User: A loop histidine, touched by both antibody chains, stands out at this site on a DUF4031 domain-containing protein from Gammaproteobacteria.

Target: MAVYIDSEGIRWRNRLWCHLVADSLSELHDFARRLGLKRQWFQDHGAYPHYDVTMTVREKALRLGAVDADRFTIVDRSRVLRRELLAQRAVWAERNLQEEVVP

Starting Fv: VH: QVQLVQSGAEVKKPGSSVKVSCKASGGEFSFSDFHWVRQAPGQGLEWIGRIEPYFGDTNYNQKFKGRATITADKSTSTAYMELSSLRSEDTAVYYCARFSKKGPSFKDYWGQGTLVTVSS VL: QIQLTQSPSSLSASVGDRVTITCSASSSVSVIYWYQQKPGKAPKAWIYYDDQQQSGVPSRFSGSGSGTDYTLTISSLQPEDFATYYCSQKMGGILTFGGGTKVEIK

Predicted starting complex, target first:
């Protein structure tokens, strides 16, 4: 079980933001909840699912055991999360189609 | 400041191909793709596909798989969409788009559109 | 792949009317993005997170909903609001658009 956080610092409105990812969606969401992040802040619209966190929240994440990671690690983990996200939607669609066919 | 500038309008014959370009300038685009969306006259918006310009990852709407090819040149911040085996139904305005989301903010960036007309 | 069904496909209304547009998703979604489009122009992001307005969007526009059912409401229609509205869902870089709702002057 691992959660990863970068230090890239994307500037937005005089704040620096970094990215939080993990080995799985459940690990990511559980860790985000412990950080006080809301589930609705999860960025699932793009090809690189993640949470955005401020530098203050990054400090807390590191204290809670997040692994400091480089951009390549963040992207690699994001791709794994994306596959899980899309697979979960596909399973949901399969179940609903099966339910409609079964009398 | 942030701009997506597309190549100009094209008139094509059925059976030919078209390649539309989209050059991005300005702004910060971390974890951001180029998307291609088209709109036929009087019709709704239709997603064609995407590319991540740095790593080359792509996805296509199944409807266009086999006919659409999306590429990027990261050195020029330009994405391309090529559509082959054109037919009259492919007459549309083709848009490129990029999305940026940070915290509570979501920003859309759309090109001006490229009209592609397919006529015999 | 998720499907978005908008209703109605078109409507005629007068200035001052309350207008409601619905967007139904084939599976549960966390965010619906609403777009406004005027003829000859690219779509403009209008409301996201089902109720968050973009800069410059009038307060008469509001979004609501959760799960599979979302609405866009215009509390008092103004002349500049006659346009086509699209709902959209984005996940994992995959985009889906509703069929659109054309709002026309009566």
């Amino acid at each position: 079980m691992a959660v990863y956080i970068d230090s890239e610092g994307i500037r937005w409105r005089n704040r620096l933001w970094c990215h939080l990812v993990a080995d799985s969606l459940s690990e990511l969401h559980d860790f985000a909840r412990r950080l006080g992040l809301k589930r609705q802040w999860f960025q699932d619209h793009g090809a690189y699912p993640h949470y955005d966190v401020t530098m203050t929240v990054r400090e807390k994440a590191l204290r809670l055991g997040a692994v400091d990671a480089d951009r390549f690690t963040i992207v690699d983990r994001s791709r794994v999360l994306r596959r899980e996200l899309l697979a979960q939607r596909a399973v949901w669609a399969e179940r609903n189609l099966q339910e409609e066919v079964v009398p | 400041q942030v701009q997506l500038v597309q190549s100009g309008a094209e008139v094509k014959k059925p059976g030919s191909s078209v390649k539309v370009s989209c050059k991005a300038s300005g702004g910060e685009f971390s974890f951001s793709d180029f998307h291609w969306v088209r709109q036929a006259p009087g019709q709704g918006l239709e997603w064609i596909g995407r590319i991540e310009p740095y790593f080359g990852d792509t996805n296509y709407n199944q409807k266009f798989k086999g006919r659409a090819t999306i590429t990027a040149d990261k050195s020029t911040s330009t994405a391309y969409m090529e559509l082959s085996s054109l037919r009259s139904e492919d007459t549309a305005v083709y848009y490129c788009a990029r999305f940026s989301k940070k915290g509570p903010s979501f920003k859309d960036y759309w090109g001006q559109g490229t009209l592609v007309t397919v006529s015999s | 792949q998720i499907q978005l069904t908008q209703s109605p496909s078109s409507l005629s209304a007068s200035v001052g009317d309350r207008v409601t547009i619905t967007c139904s998703a084939s599976s549960s979604v966390s965010v619906i993005y609403w777009y406004q489009q005027k003829p000859g122009k690219a779509p403009k992001a209008w409301i996201y997170y089902d109720d968050q307005q973009q800069s410059g969007v009038p307060s008469r526009f509001s979004g609501s909903g959760s799960g599979t059912d979302y609405t866009l409401t215009i509390s008092s229609l103004q002349p500049e609001d006659f346009a086509t509205y699209y709902c959209s869902q984005k996940m994992g870089g995959i985009l889906t658009f509703g069929g659109g709702t054309k709002v026309e002057i009566k």

How should I read the mutants?

Advisor: All structures and binding effects are computed estimates, which only experiments could confirm. Each mutant is compared with the parent, the best design so far. Numbering is sequential along each chain. Antibody residues carry VH or VL, and unlabelled residues are the target's.

User: VH K102 touches W12 and W17 and pairs with D52; VL M91 touches L85 and R89. What about VH K to F at position 102 with VL M to E at position 91?

Advisor: The calculation strongly favors this mutant, which becomes the parent. The pose shifts, seating VH F102 among H19, Y48, H50, I74, V75 and S78. VL E91 forms a salt bridge with R89 and a backbone hydrogen bond with H45. Aromatic packing and charge pairing may both contribute, but neither change is isolated.

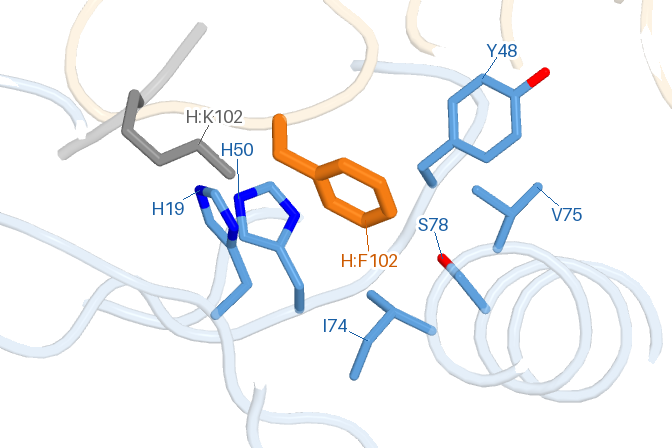
VH K to F at position 102, overlaid on the new pose, with the old side chain gray, the new orange, and target residues including H19, Y48 and I74 blue. Here and below, any dashes link polar atoms that lie close in one sampled model; the description keeps to bonds found in a majority of the models.

User: VL V31 rests against H45. What about V to K at position 31?

Advisor: It is expected to hurt. The lysine hydrogen-bonds to the F42 backbone, perhaps too little here to repay the lost H45 packing.

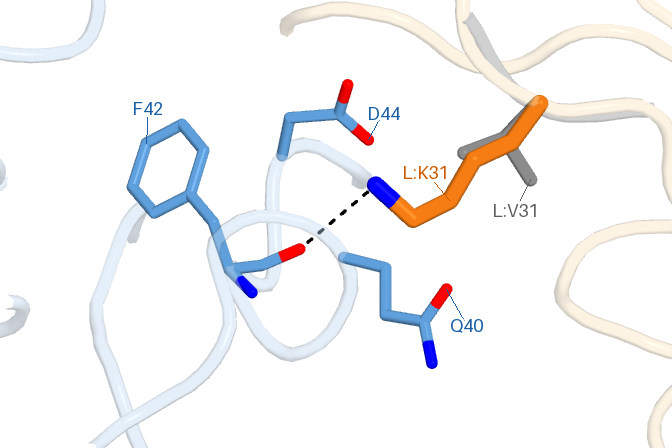
VL V to K at position 31, overlaid near Q40, F42 and D44.

User: Consider VH F to Y at position 55, VH K to S at position 101 and VL G to A at position 92. VH F55 touches F72, V75, D76 and R79; VH K101 touches Y48 and V75; VL G92's backbone bonds to G46 and R82.

Advisor: The score is essentially level, so the parent stays. The tyrosine keeps only R79 and the serine only Y48, while the alanine reaches L86 and trades G46 for D44. Gains and losses may cancel.

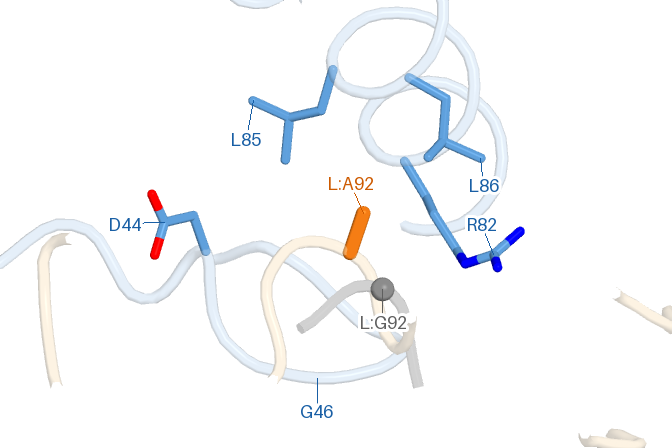
VL G to A at position 92, near D44, G46, R82 and L86.

User: At two of those same contacts, what about VH F to L at position 55 and VL G to E at position 92?

Advisor: This is expected to be a much weaker binder. No reliable pose emerges, so contacts cannot explain why.

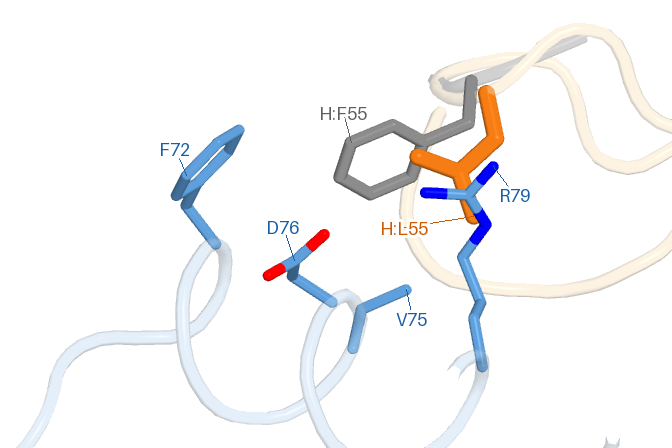
VH F to L at position 55, placed on the parent's pose near F72, V75 and R79.

User: VL Y33 hydrogen-bonds to H45. How does Y to T at position 33 fare?

Advisor: It is far inferior by the score. Threonine makes no lasting target contact, probably being too short to reach the histidine.

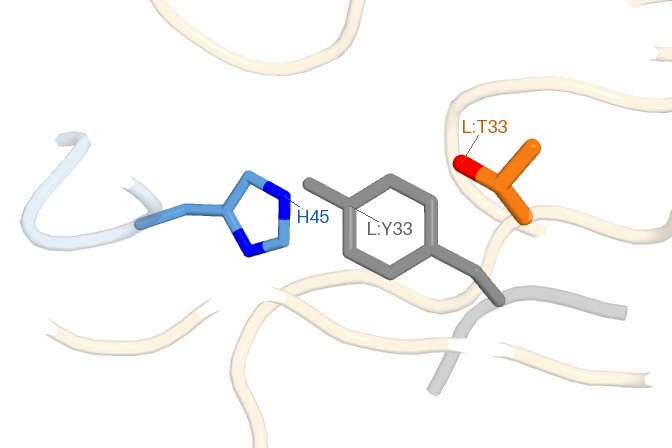
VL Y to T at position 33, beside H45.

User: VL Q52 touches W12 and bonds to R13. Suppose VL Q to E at position 52 accompanies VH F to Y at position 55 and VH K to S at position 101, where both old residues touch V75?

Advisor: The calculation has no real preference, and the parent remains. The glutamate pairs with R13, the tyrosine touches V75 and R79, and the serine touches Y48. The salt bridge may offset reduced packing.

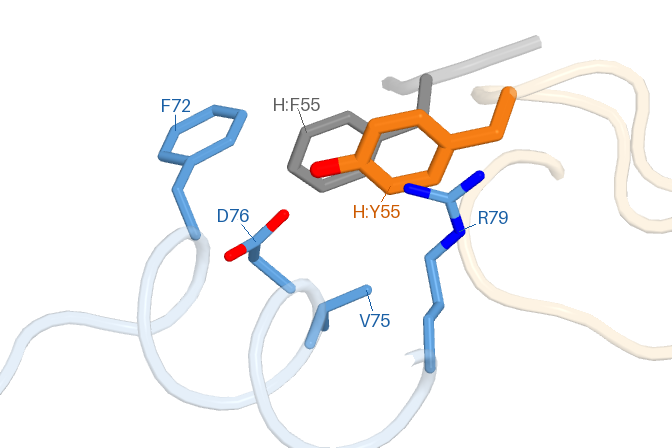
VH F to Y at position 55, near F72, V75 and R79.

User: VH Y54 touches F72, VH F102 fills the H19 and Y48 pocket, and VL Y33 bonds to H45. What about VH Y to S at position 54, VH F to R at position 102 and VL Y to Q at position 33?

Advisor: Together they are strongly disfavored by the calculation. The pose is uncertain, though losing three contacting rings plausibly costs packing.

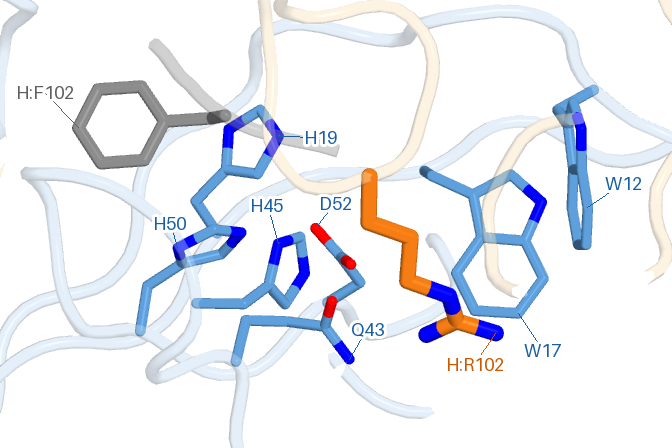
VH F to R at position 102, placed on the parent's pose near W17, H19 and D52.

User: VH P104 lies against W12, W17 and D52. And P to V at position 104?

Advisor: That is expected to hurt greatly. Valine keeps W12 and D52 but loses W17, and VH G103 loses its backbone bond to H50. Proline probably both fits the tryptophans and shapes CDR-H3.

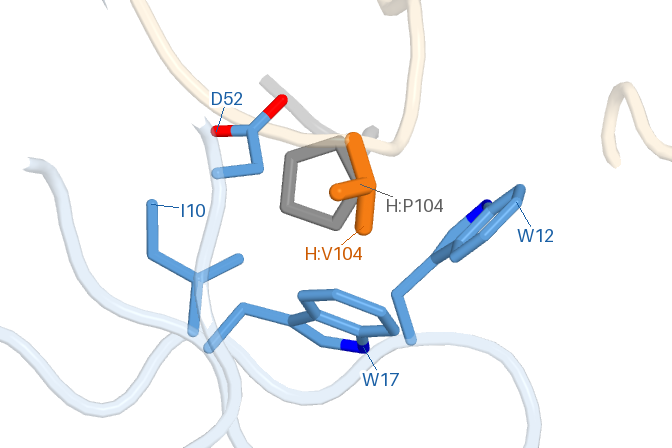
VH P to V at position 104, near W12, W17 and D52.

User: VH E28 pairs with R71, and VL Y33 bonds to H45. What about VH E to T at position 28 with VL Y to F at position 33?

Advisor: A much weaker binder is expected, with no dependable pose. Removing the charge, the hydroxyl or both could be responsible.

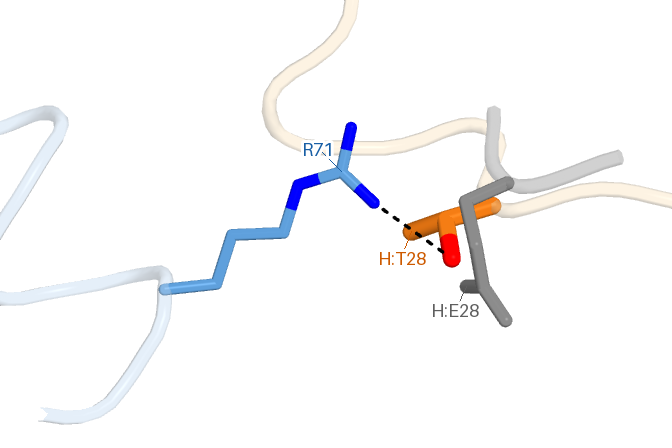
VH E to T at position 28, beside R71.

User: VH K101 touches Y48 and V75. What does K to S at position 101 do alone?

Advisor: It is superior by the score and is carried forward. Serine keeps Y48, while VH F31 gains F72 and VL K90 gains a backbone bond to G46, although Y48 loses bonds to VH D33 and VH R50. A smaller residue may let the loops settle differently; its earlier companions apparently masked the benefit.

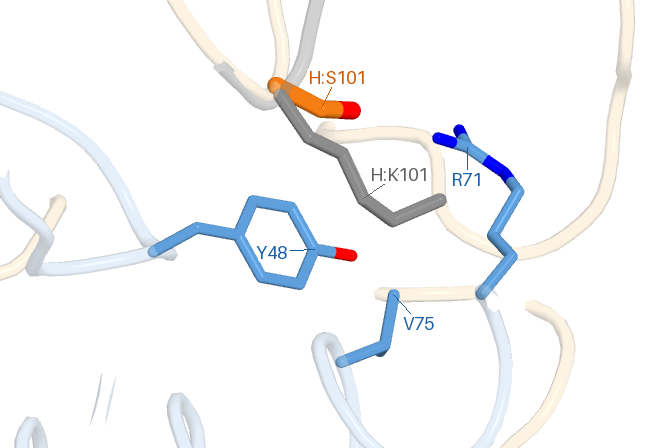
VH K to S at position 101, near Y48, R71 and V75.

User: VH S105 grazes W12, VL V31 and VL K90 touch H45, and the latter bonds to G46. How about VH S to G at position 105, VL V to K at position 31 and VL K to S at position 90?

Advisor: The trio is expected to help and makes the new parent. The glycine's backbone bonds to Q43, and the serine bonds to the H45 backbone. VL K31 bonds to the Q40 and F42 backbones and pairs with D44. Since that lysine is disfavored alone in an earlier parent, its value seems to depend on its surroundings.

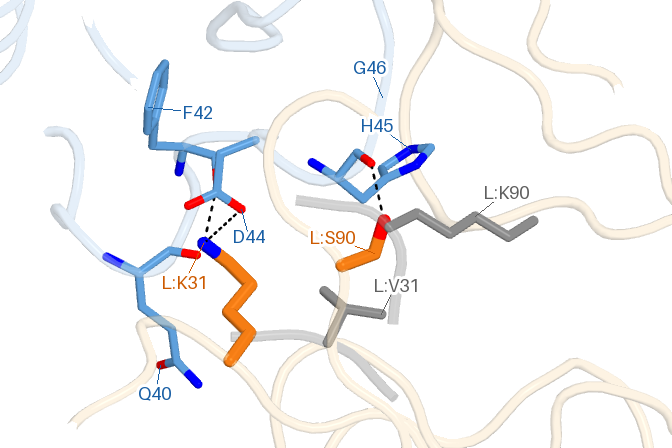
VL V to K at position 31 and K to S at position 90, near Q40, F42, D44 and H45.

User: VH S32 grazes Y48, VH P104 touches I10, W12, W17 and D52, and VL Y33 now only brushes D44 and H45. What about VH S to V at position 32, VH P to M at position 104 and VL Y to H at position 33?

Advisor: The calculation disfavors them. Methionine keeps proline's partners, valine brushes Y48 and histidine brushes H45, so the contacts offer little explanation.

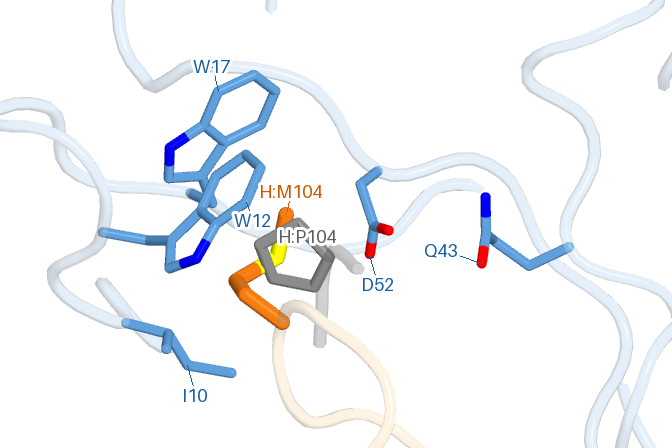
VH P to M at position 104, near I10, W12, W17 and D52.

User: VH Y54 now lacks a steady partner, while VH P104 meets W12 and W17. Suppose Y to W at position 54 and P to H at position 104?

Advisor: By the score, this mutant is far inferior. The tryptophan finds no steady partner either. The histidine touches W17 and W41 and bonds to the D52 backbone but leaves I10 and W12, suggesting a poorer fit to this nonpolar patch.

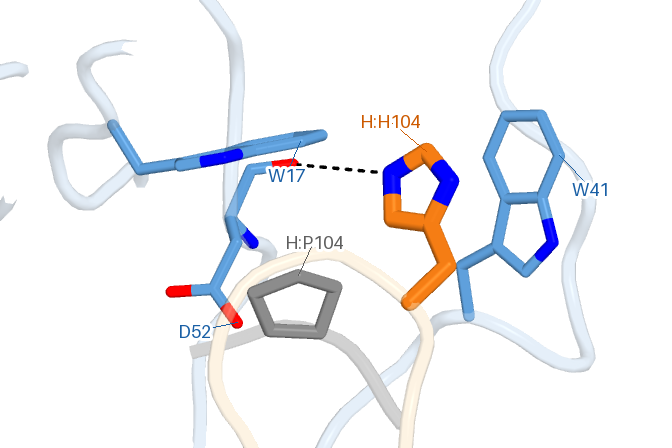
VH P to H at position 104, overlaid near W17, W41 and D52.

User: VH F55 touches V75 and R79, VH F102 occupies its pocket, and VH G103's backbone bonds to H19 and Q43. What about F to W at position 55, F to Q at position 102 and G to N at position 103?

Advisor: Weaker binding is expected. The tryptophan bonds to Y48 and keeps R79, the glutamine retains H19 and Y48, and the asparagine keeps only Q43. Lost hydrophobic contact with I74 and V75 may contribute.

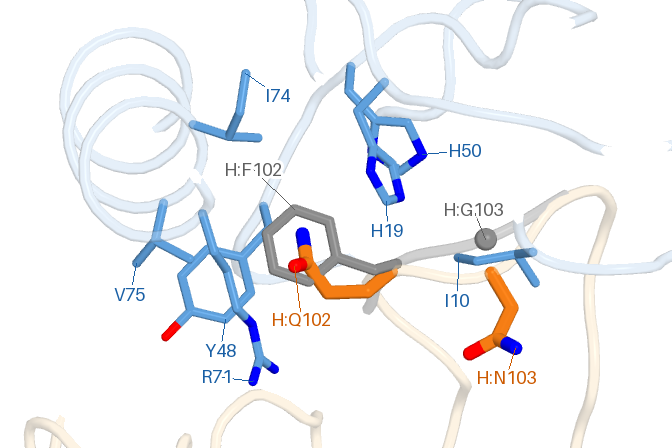
VH F to Q at position 102 and G to N at position 103, near H19, Y48, I74 and V75.

User: VH N59 bonds to R82, VH F102 touches H19, Y48, I74 and V75, and VL G93's backbone bonds to H45. How about VH N to Q at position 59, VH F to L at position 102 and VL G to Y at position 93?

Advisor: They are expected to hurt badly. The glutamine loses R82 and the leucine misses I74 and V75. The tyrosine contacts H45, G46, R82 and L86, but neighboring CDR-L3 bonds to D44 and H45 disappear, possibly through crowding.

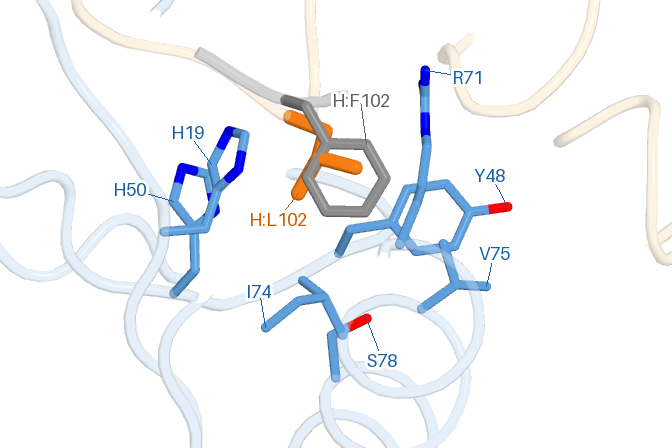
VH F to L at position 102, near H19, Y48, H50 and I74.

User: VH G103 bonds to H19 and Q43, and VH P104 covers the tryptophan patch. What about G to K at position 103 with P to Y at position 104?

Advisor: The calculation heavily disfavors the pair. In a shifted pose, lysine touches W17 and W41, tyrosine merely skims W12, R13 and W41, and VH F102 loses H19. The added bulk probably displaces the loop.

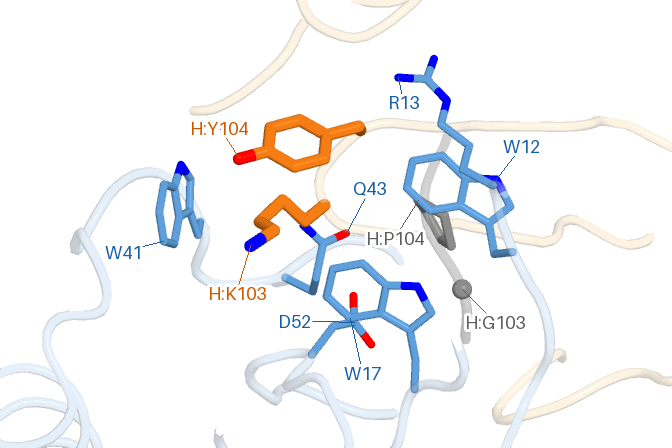
VH G to K at position 103 and P to Y at position 104, overlaid near W12, W17 and W41.

User: Which design is best overall, and what does this target want?

Advisor: The mutant combining VH S101, F102 and G105 with VL K31, S90 and E91 is best. It is far superior to the start by the score, with a confidently predicted interface.

Final Fv: VH: QVQLVQSGAEVKKPGSSVKVSCKASGGEFSFSDFHWVRQAPGQGLEWIGRIEPYFGDTNYNQKFKGRATITADKSTSTAYMELSSLRSEDTAVYYCARFSSFGPGFKDYWGQGTLVTVSS VL: QIQLTQSPSSLSASVGDRVTITCSASSSVSKIYWYQQKPGKAPKAWIYYDDQQQSGVPSRFSGSGSGTDYTLTISSLQPEDFATYYCSQSEGGILTFGGGTKVEIK

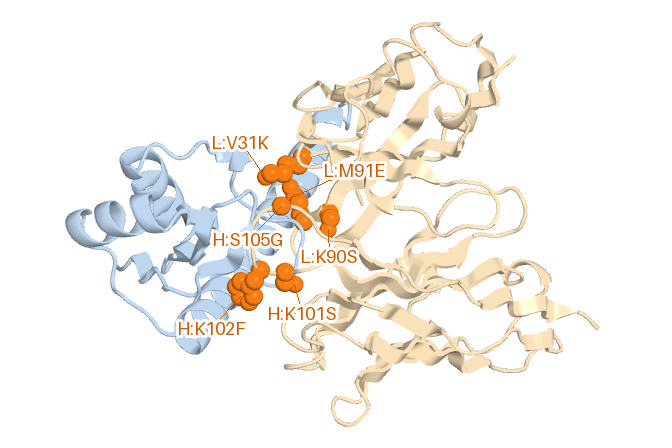
The whole final complex, with the target pale blue, the binder pale orange and side chains differing from the start as orange spheres.

The predictions favor a CDR-H3 with phenylalanine at VH 102 against H19, Y48, I74 and V75, proline at VH 104 against W12 and W17, and small residues at VH 101, 103 and 105. Along the H45 loop, they favor tyrosine at VL 33 and compact residues at VL 90, 92 and 93 that bond to the target's backbone.

Opposite charges surround this core: VL K31 with D44, VL E91 with R89, VH E28 with R71 and VH D57 with R79. Many of these preferences rest on grouped changes or modelled contacts alone. The clearest things to avoid are replacing VH P104 and shortening VL Y33; the grouped changes also argue against removing the VH F102 ring or adding bulk at VH 103.